Nanobody designs against Enterococcus shikimate kinase

An arginine reaches out from a helix of our target, shikimate kinase from Enterococcus, in a site that mixes charged side chains, hydrophobic patches and a glycine-rich loop. What should a 121-residue nanobody offer such a surface?

Target sequence: MDSIVLIGFMGAGKTTISKELASTIDYHRVDMDDVLVERIGPINRYFEEHGEASFRQHETKLLKEAVEQSSVIATGGGVILQKENQNVLANKMVIYLKADPEVLIERIRNDKQNIRPNAANKNDGEIKKLFFSREKLYEKLAKVTVDTSYKTPQEIVQEILEKVGL

Starting nanobody: QVQLVESGGGLVQPGGSLRLSCAASGRAFDSIWMNWVRQPPGKGLEWVSGIITELGIKTYADSVEGRFTIIRDNDKKMVYLQMTSLKTEDTAVYYCAKGFETSKFIYFDYEGQGTQVTVSS

Predicted complex (target, then binder):
Amino acid sequence: MDSIVLIGFMGAGKTTISKELASTIDYHRVDMDDVLVERIGPINRYFEEHGEASFRQHETKLLKEAVEQSSVIATGGGVILQKENQNVLANKMVIYLKADPEVLIERIRNDKQNIRPNAANKNDGEIKKLFFSREKLYEKLAKVTVDTSYKTPQEIVQEILEKVGL
Amino acid sequence: QVQLVESGGGLVQPGGSLRLSCAASGRAFDSIWMNWVRQPPGKGLEWVSGIITELGIKTYADSVEGRFTIIRDNDKKMVYLQMTSLKTEDTAVYYCAKGFETSKFIYFDYEGQGTQVTVSS
Repeated sequence: MDSIVLIGFMGAGKTTISKELASTIDYHRVDMDDVLVERIGPINRYFEEHGEASFRQHETKLLKEAVEQSSVIATGGGVILQKENQNVLANKMVIYLKADPEVLIERIRNDKQNIRPNAANKNDGEIKKLFFSREKLYEKLAKVTVDTSYKTPQEIVQEILEKVGL
Repeated sequence: QVQLVESGGGLVQPGGSLRLSCAASGRAFDSIWMNWVRQPPGKGLEWVSGIITELGIKTYADSVEGRFTIIRDNDKKMVYLQMTSLKTEDTAVYYCAKGFETSKFIYFDYEGQGTQVTVSS
């Protein structure tokens, strides 16, 4: 009963791939951001009322719960930024969903489901800088890297299954 | 109440320098991703710089890289933005903000009134 943890920058496909992979292997699907919103409400409101440290405790608790189930876990972008969460992931099947920065930018622009109160302007250079600042962390944590740039979700899931031996 | 208060702005000539300060009270200083964002006249917010506190990773927008430095001072519970080689394009209200990233978007949470930087010749 081993969890599979998806990490990667926003736009890399964590939401779509977690859904398809979990369905294919009959695992629970855990989208950490969606579960957190269901548990504690809108994130910015929670920060205002209870502070970031309290939010991070909920995030870490959810991660610890999810990795103990037969689950495919789509992580939030900030999960890898805390050392405690890195320690939780150290012995898990962590898959880095990688994409070219230009592909990430296009996917972020085209996502009609985004909600962005108080968001700063998202120019391409800023997104690339954030991506490069995080790339080594993703590579360090992952046991498997899968490039999603020019593949269908089905192709990506098949590559994951082959690489993890399912 | 969590509060971030900006100061240090002013009027400066092109090529000049300023250091912006962000006093963080309560739990705001413990944020894992602290940022500076700015709002130029008549435009939306722009991200300027950030620091991931546990990892010490500093990032900068292309427009300010090499000229601005983000600094975190644990003893004083302050975050600074050291600005040099200022340009008229840097004219904006500057805010200190906590950064948050989800699987779908990035957003910045700021609470202060900001500090005005005006660069004019």

Every structure and binding effect here is computed, not measured. Numbering runs sequentially along each chain, without an antibody scheme. Each design makes its swaps in the template, the best design so far.

Design 1. The binder's Ser103 hydrogen-bonds to target Asp33 through both backbone and side chain, while its Tyr107 rests on target Asn44. What does Ser103→Asp/Tyr107→Pro do? Result: The design ranks far lower than the template, and no reliable complex emerges. Charge repulsion from Asp33 or a loop distorted by proline could be responsible, but the two cannot be separated.

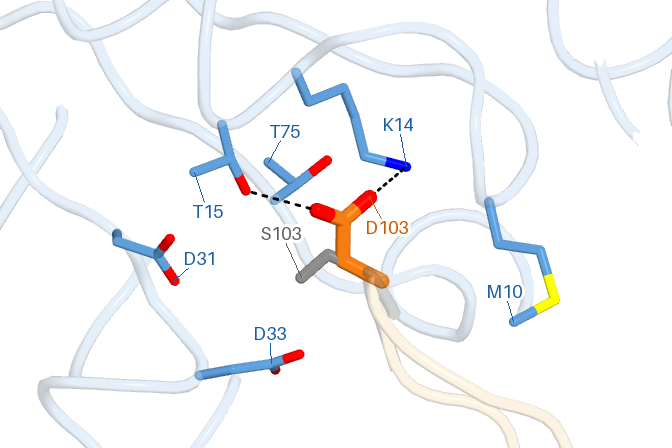
Ser103→Asp, with the old side chain gray, the new one orange and target residues, including Lys14, Asp31 and Asp33, blue. Here and below, any dashes link polar atoms that lie close in one sampled model; a bond that most other predictions lack is treated as absent in the text.

Design 2. The binder's Asp109 has no lasting contact with the target. Does Asp109→Tyr matter? Result: The swap is expected to enhance affinity, and it enters the template. The tyrosine lies against target Phe47 and Glu48. Added packing probably helps, as may removing a negative charge near Glu48, although contacts also shift elsewhere.

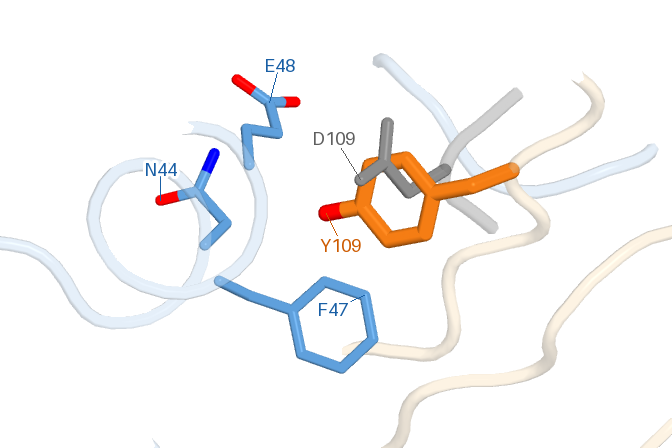
Asp109→Tyr beside target Asn44, Phe47 and Glu48.

Design 3. The binder's Phe100 sits among target Ile43, Phe47, Phe55 and Arg56. How does Phe100→Leu fare? Result: It scores far above the template and replaces it. Leucine keeps the three hydrophobic partners and trades Arg56 for target Asn44. A smaller, branched side chain seems to fit this helical patch better than a flat ring.

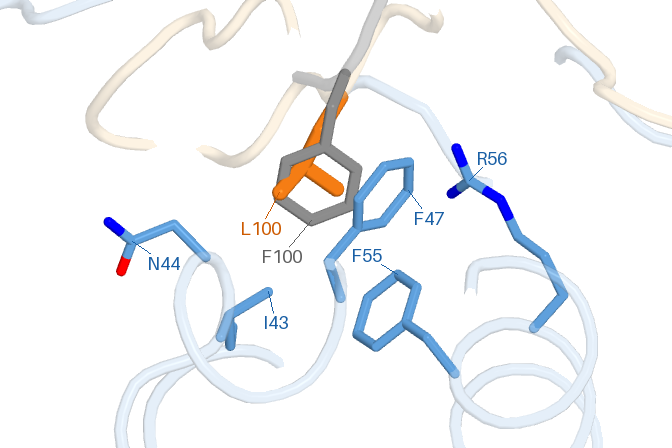
Phe100→Leu among target Ile43, Phe47 and Phe55.

Design 4. The binder's Ile32 touches target Arg56, Leu81 and Gln82, and its backbone hydrogen-bonds to target Glu52. What would you expect of Ile32→Ser? Result: This design ranks far lower. Serine keeps the backbone bond and adds hydrogen bonds to Glu52 and Gln82, but the packing is gone. Polar bonds compete with water, so they probably fail to repay that loss.

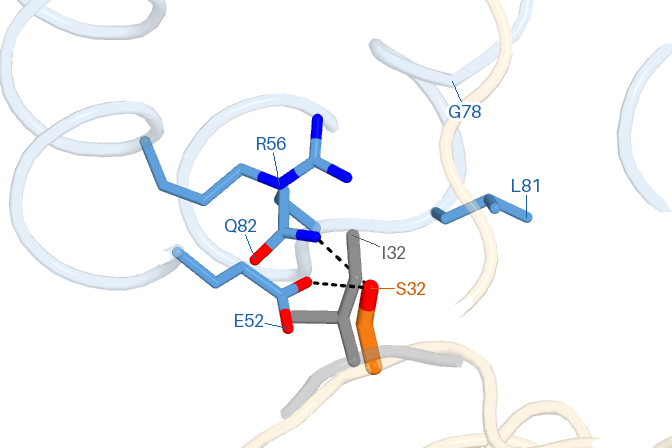
Ile32→Ser with target Glu52, Arg56, Leu81 and Gln82.

Design 5. The binder's Tyr107 now leans on target Asn44 and Pro117 and hydrogen-bonds to target Glu48. What follows from Tyr107→Leu? Result: The ranking is about level, and the template stays. Leucine retains only Pro117, suggesting that the other two contacts bring little net benefit.

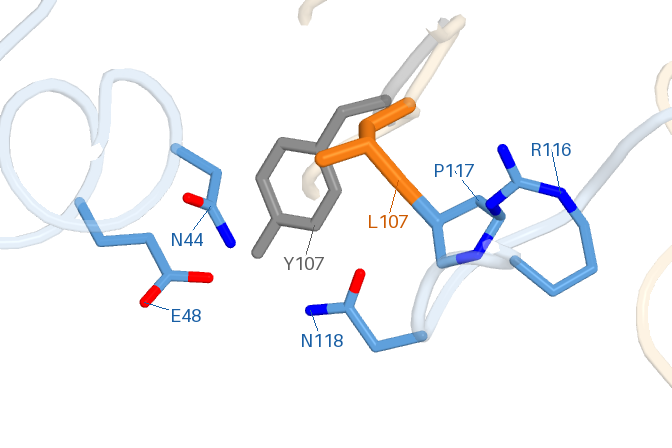
Tyr107→Leu near target Asn44, Glu48 and Pro117.

Design 6. Recall that binder Ile32 nestles against target Arg56, Leu81 and Gln82; binder Phe108 only grazes target Asn118 and Lys122. Where does Ile32→Leu/Phe108→Ser land? Result: It scores far below the template. Leu32 keeps its backbone bond but loses Leu81, while the Ser108 backbone hydrogen-bonds to Asn118. Isoleucine's shape may matter, though either swap could cause the drop.

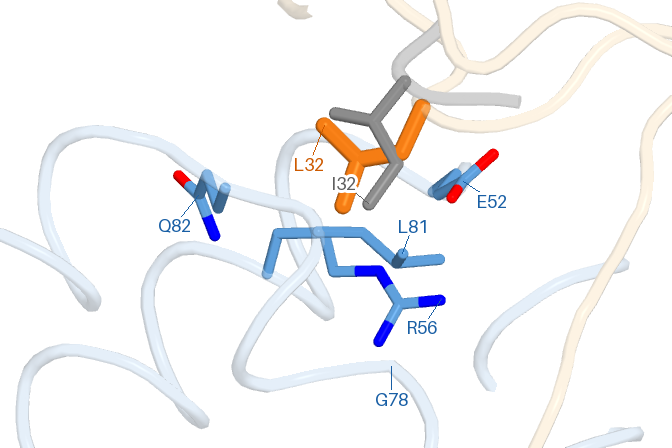
Ile32→Leu facing target Arg56, Leu81 and Gln82.

Design 7. Binder Thr102 touches target Ile43, and binder Tyr107 meets target Asn44, Glu48 and Pro117. What about Thr102→Asn/Tyr107→Pro? Result: The pair ranks far lower, and the nanobody cannot be placed with confidence. Both designs with Pro107 end this way, hinting that proline disturbs the loop's backbone, but it is never tested alone.

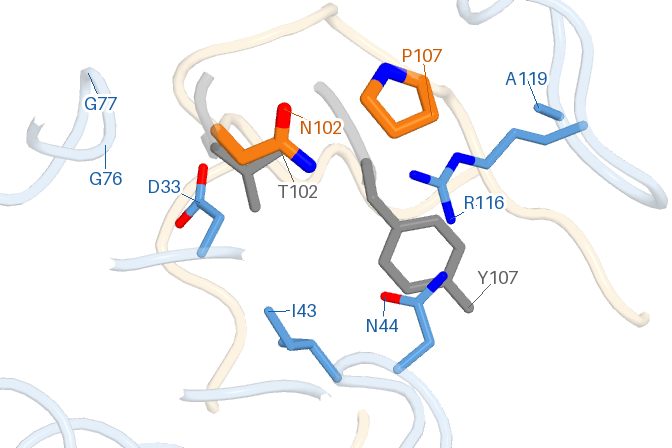
Thr102→Asn/Tyr107→Pro with target Ile43, Asn44 and Arg116.

Design 8. The binder's Trp33 lies against target Leu130. What happens with another aromatic residue, in Trp33→Tyr? Result: Predicted affinity falls sharply. Tyrosine merely brushes target Leu130 and Arg134, and binder Trp47, Leu55 and Thr59 each lose a contact. The larger indole ring probably helps seat this face of the nanobody on the helix.

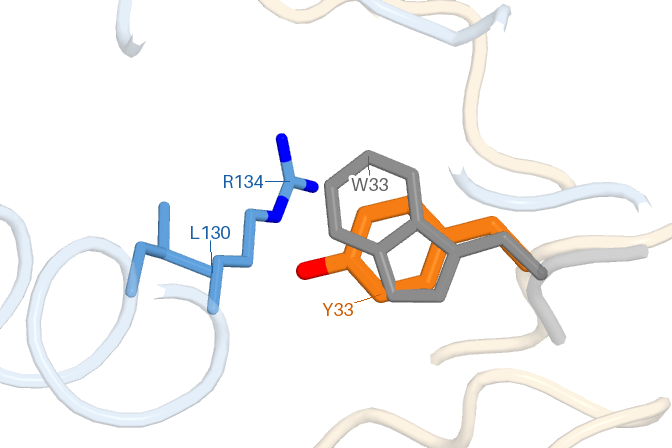
Trp33→Tyr beside target Leu130 and Arg134.

Design 9. Suppose the binder's tryptophan on target Leu130 gives way to a charge. How does Trp33→Glu compare? Result: It ranks far lower than the template. Glutamate forms a salt bridge with target Arg134, the arginine we began with, but leaves Leu130. The ion pair apparently cannot replace broad hydrophobic cover.

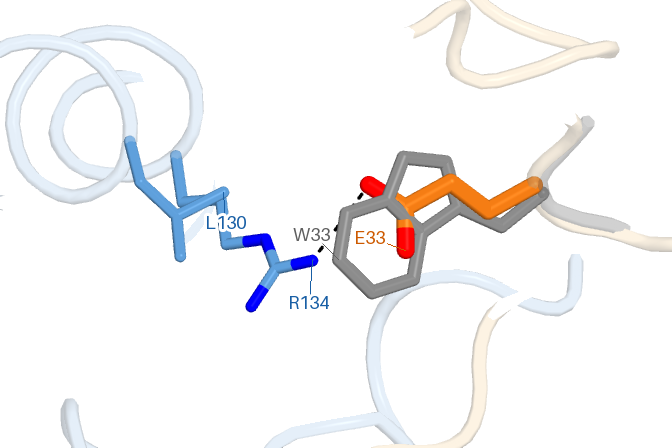
Trp33→Glu beside target Leu130 and Arg134.

Design 10. The binder's Glu101 forms a salt bridge with target Arg134, touches target Gly77 and bonds backbone to backbone with target Gly78. What does Glu101→Val bring? Result: The swap is expected to reduce affinity. Valine holds on to Gly77 alone, so the missing salt bridge and backbone hydrogen bond are the likely cost.

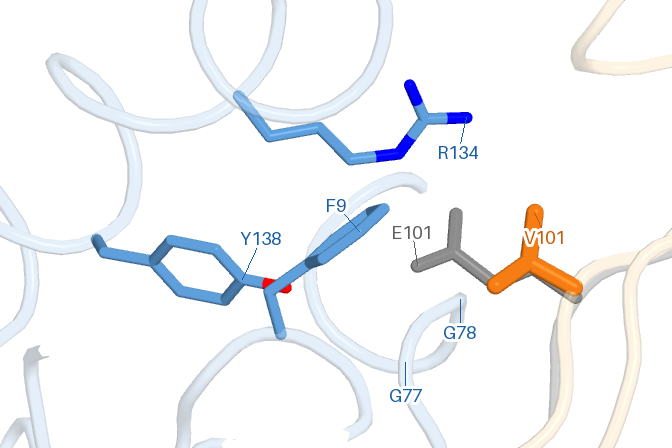
Glu101→Val with target Gly77, Gly78 and Arg134.

Design 11. Binder Lys104 skims several target residues, including Asp33, Asp34 and Gln113, and binder Phe108 hardly reaches target Asn118 and Lys122. What comes of Lys104→Tyr/Phe108→Trp? Result: The design scores about even with the template and is not kept. Tyr104 hydrogen-bonds to target Asp31 and Asp34 and lies along Asp33 and Gln113; Trp108 meets target Ala119 and Ala120. These added contacts do not explain the flat outcome.

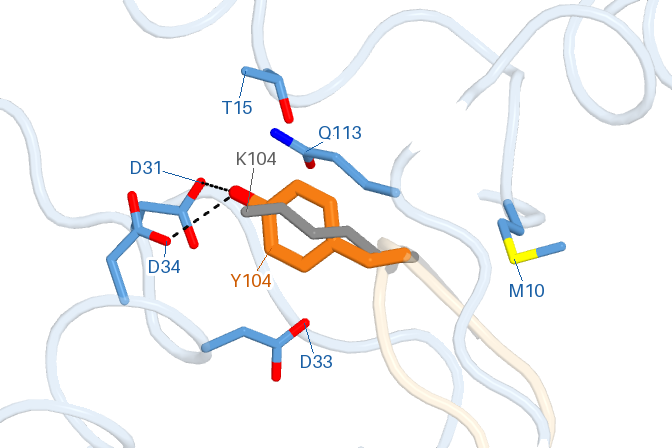
Lys104→Tyr near target Asp31, Asp33, Asp34 and Gln113.

Design 12. Binder Thr59 rests on target Ser133, while binder Lys104 still hovers by target Asp33 and Asp34. How would you place Thr59→Glu/Lys104→Arg? Result: It ranks higher and becomes the template. Glu59 stays against Ser133, hydrogen-bonds to it and forms a salt bridge with target Arg134; Arg104 forms another with Asp34. Matching charges plausibly explains the gain, though the credit belongs to the pair.

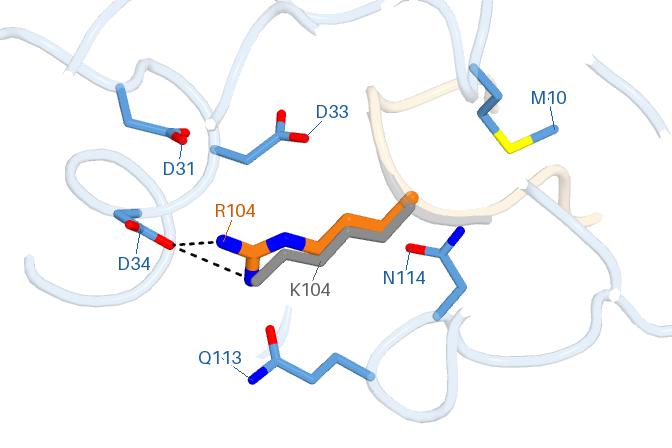
Lys104→Arg near target Asp31, Asp33 and Asp34.

Design 13. Binder Ser31 hydrogen-bonds to target Glu52, and binder Trp33 covers target Leu130. What does Ser31→Lys/Trp33→Asp yield? Result: It scores far below the template, with no dependable binding arrangement. Loss of the tryptophan is the likely cause, given designs 8 and 9, but the lysine's share is unknown.

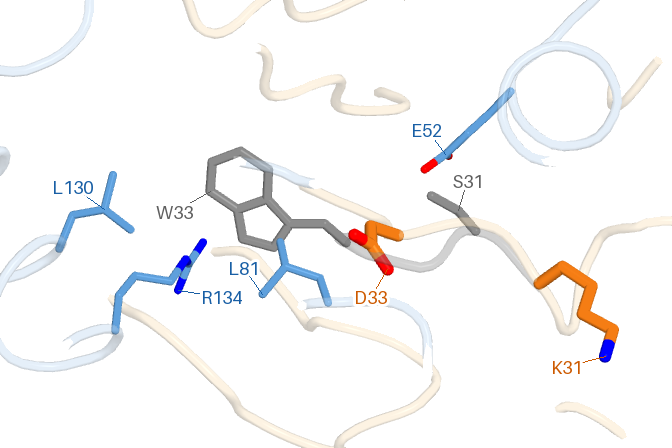
Ser31→Lys/Trp33→Asp with target Glu52, Leu130 and Arg134.

Design 14. Two binder serines, Ser31 and Ser103, hydrogen-bond to target Glu52 and Asp33 respectively. What if both grow, in Ser31→Tyr/Ser103→Leu? Result: The design ranks lower. Tyr31 leans on Glu52, and Leu103 keeps its backbone bond while pressing on target residues including Lys14, Asp31 and Asp33. Both side-chain hydrogen bonds vanish, and covering charged groups without a polar partner may be costly.

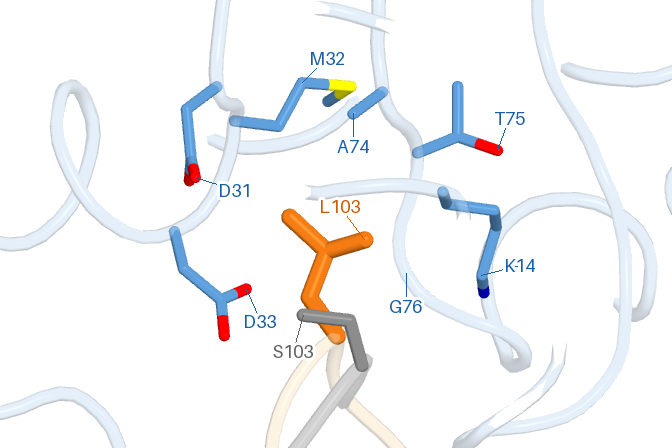
Ser103→Leu among target Lys14, Asp31, Asp33 and Thr75.

Design 15. In the current template, binder Ile32 touches target Arg56 and Gln82, its backbone still bonded to target Glu52. What does Ile32→Pro change? Result: The swap is expected to reduce affinity. Proline contacts target Leu81 and Gln82 but loses Arg56 and, lacking an amide hydrogen, the Glu52 bond. Binder Glu54 also loses its hydrogen bonds to target Lys83. These losses probably outweigh the fresh packing.

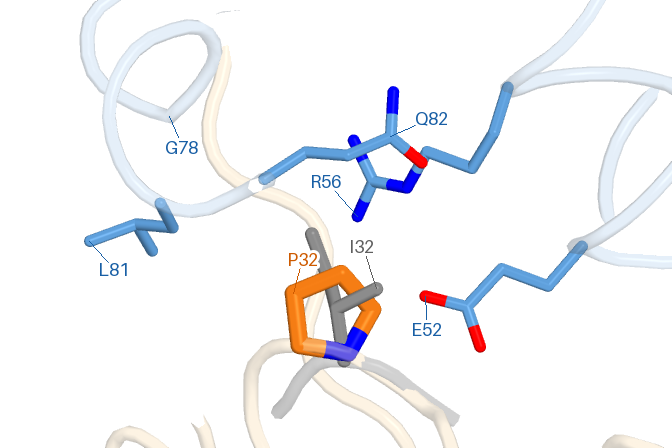
Ile32→Pro with target Glu52, Arg56, Leu81 and Gln82.

Design 16. The binder's Tyr107 now lies on target Asn44, Glu48 and Asn118, hydrogen-bonding to Glu48. Where does Tyr107→Trp rank? Result: It roughly ties with the template, which stays. Tryptophan keeps the same neighbours without the hydrogen bond, again suggesting that this bond is dispensable.

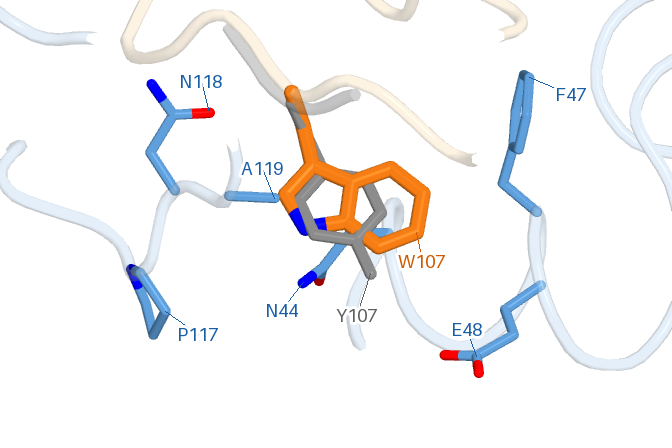
Tyr107→Trp near target Asn44, Glu48 and Asn118.

Design 17. The binder's Tyr109 sits against target Phe47 and Glu48. What is the effect of Tyr109→Arg? Result: The design scores below the template. Arginine touches both residues but makes no salt bridge with Glu48. With the partners unchanged, the contacts leave the drop unexplained; an aromatic ring may simply suit Phe47 better.

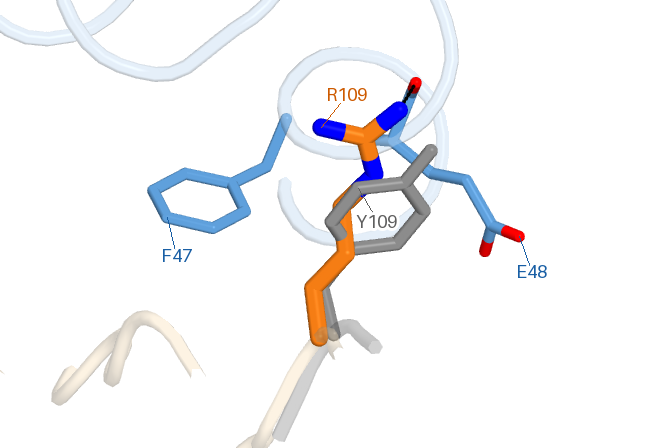
Tyr109→Arg against target Phe47 and Glu48.

Design 18. Binder Ile52 touches target Leu81, while binder Glu101 lies on target Gly77 and Gly78 and pairs with target Arg134. How does Ile52→Trp/Glu101→Thr fare? Result: It ranks far lower. Trp52 keeps Leu81, Thr101 keeps the backbone bond to Gly78, and both touch Arg134, but position 101 loses its salt bridge. That echoes design 10, though the bulky tryptophan may also contribute, since nearby binder Glu54 and Leu55 lose contacts with target Lys83.

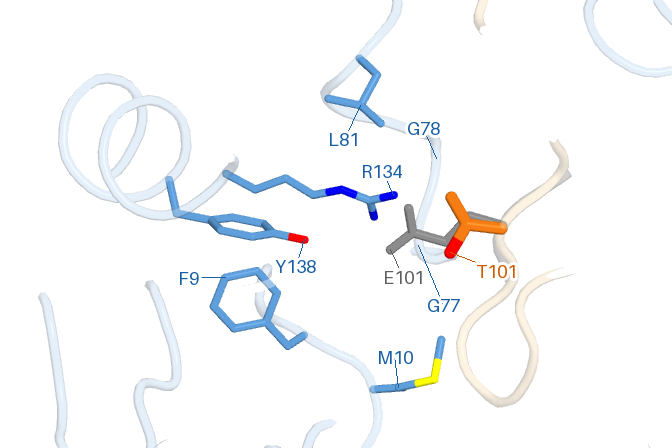
Glu101→Thr with target Gly77, Gly78, Leu81 and Arg134.

The best overall is design 12, which carries Thr59→Glu/Phe100→Leu/Lys104→Arg/Asp109→Tyr. It ranks far higher than the starting nanobody, and its interface is predicted with confidence.

Final nanobody: QVQLVESGGGLVQPGGSLRLSCAASGRAFDSIWMNWVRQPPGKGLEWVSGIITELGIKEYADSVEGRFTIIRDNDKKMVYLQMTSLKTEDTAVYYCAKGLETSRFIYFYYEGQGTQVTVSS

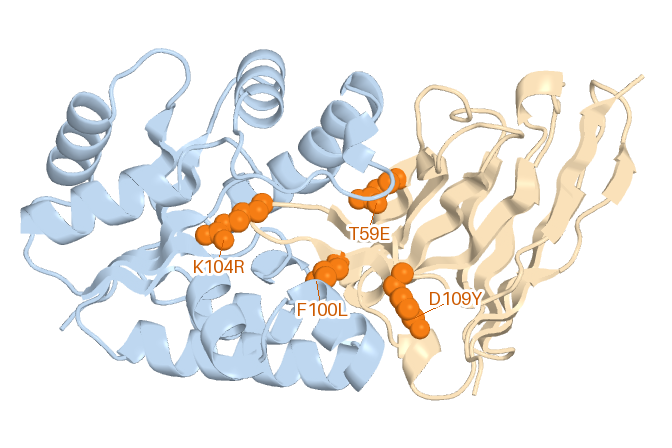
The whole final complex, with the target pale blue, the binder pale orange and the side chains that differ from the start as orange spheres.

So what does this target want from a binder? The predictions favor well-fitted hydrophobic side chains: leucine at binder position 100 against target Ile43, Phe47 and Phe55, tyrosine at 109 beside Phe47, tryptophan at 33 over target Leu130, and isoleucine at 32 against target Arg56 and Gln82. Around these they favor complementary charge, with glutamate at binder position 101 facing target Arg134. On evidence from paired swaps only, they also favor binder Glu59 and Arg104 opposite target Arg134 and Asp34, and small hydrogen-bonding serines at binder positions 31 and 103.

Binder position 107 accepts tyrosine, leucine or tryptophan with little predicted difference. The predictions argue against proline at 32 and probably at 107, against shrinking binder Trp33 or removing the charge of binder Glu101, and against trading the hydrophobic packing at 32 or 33 for new polar bonds.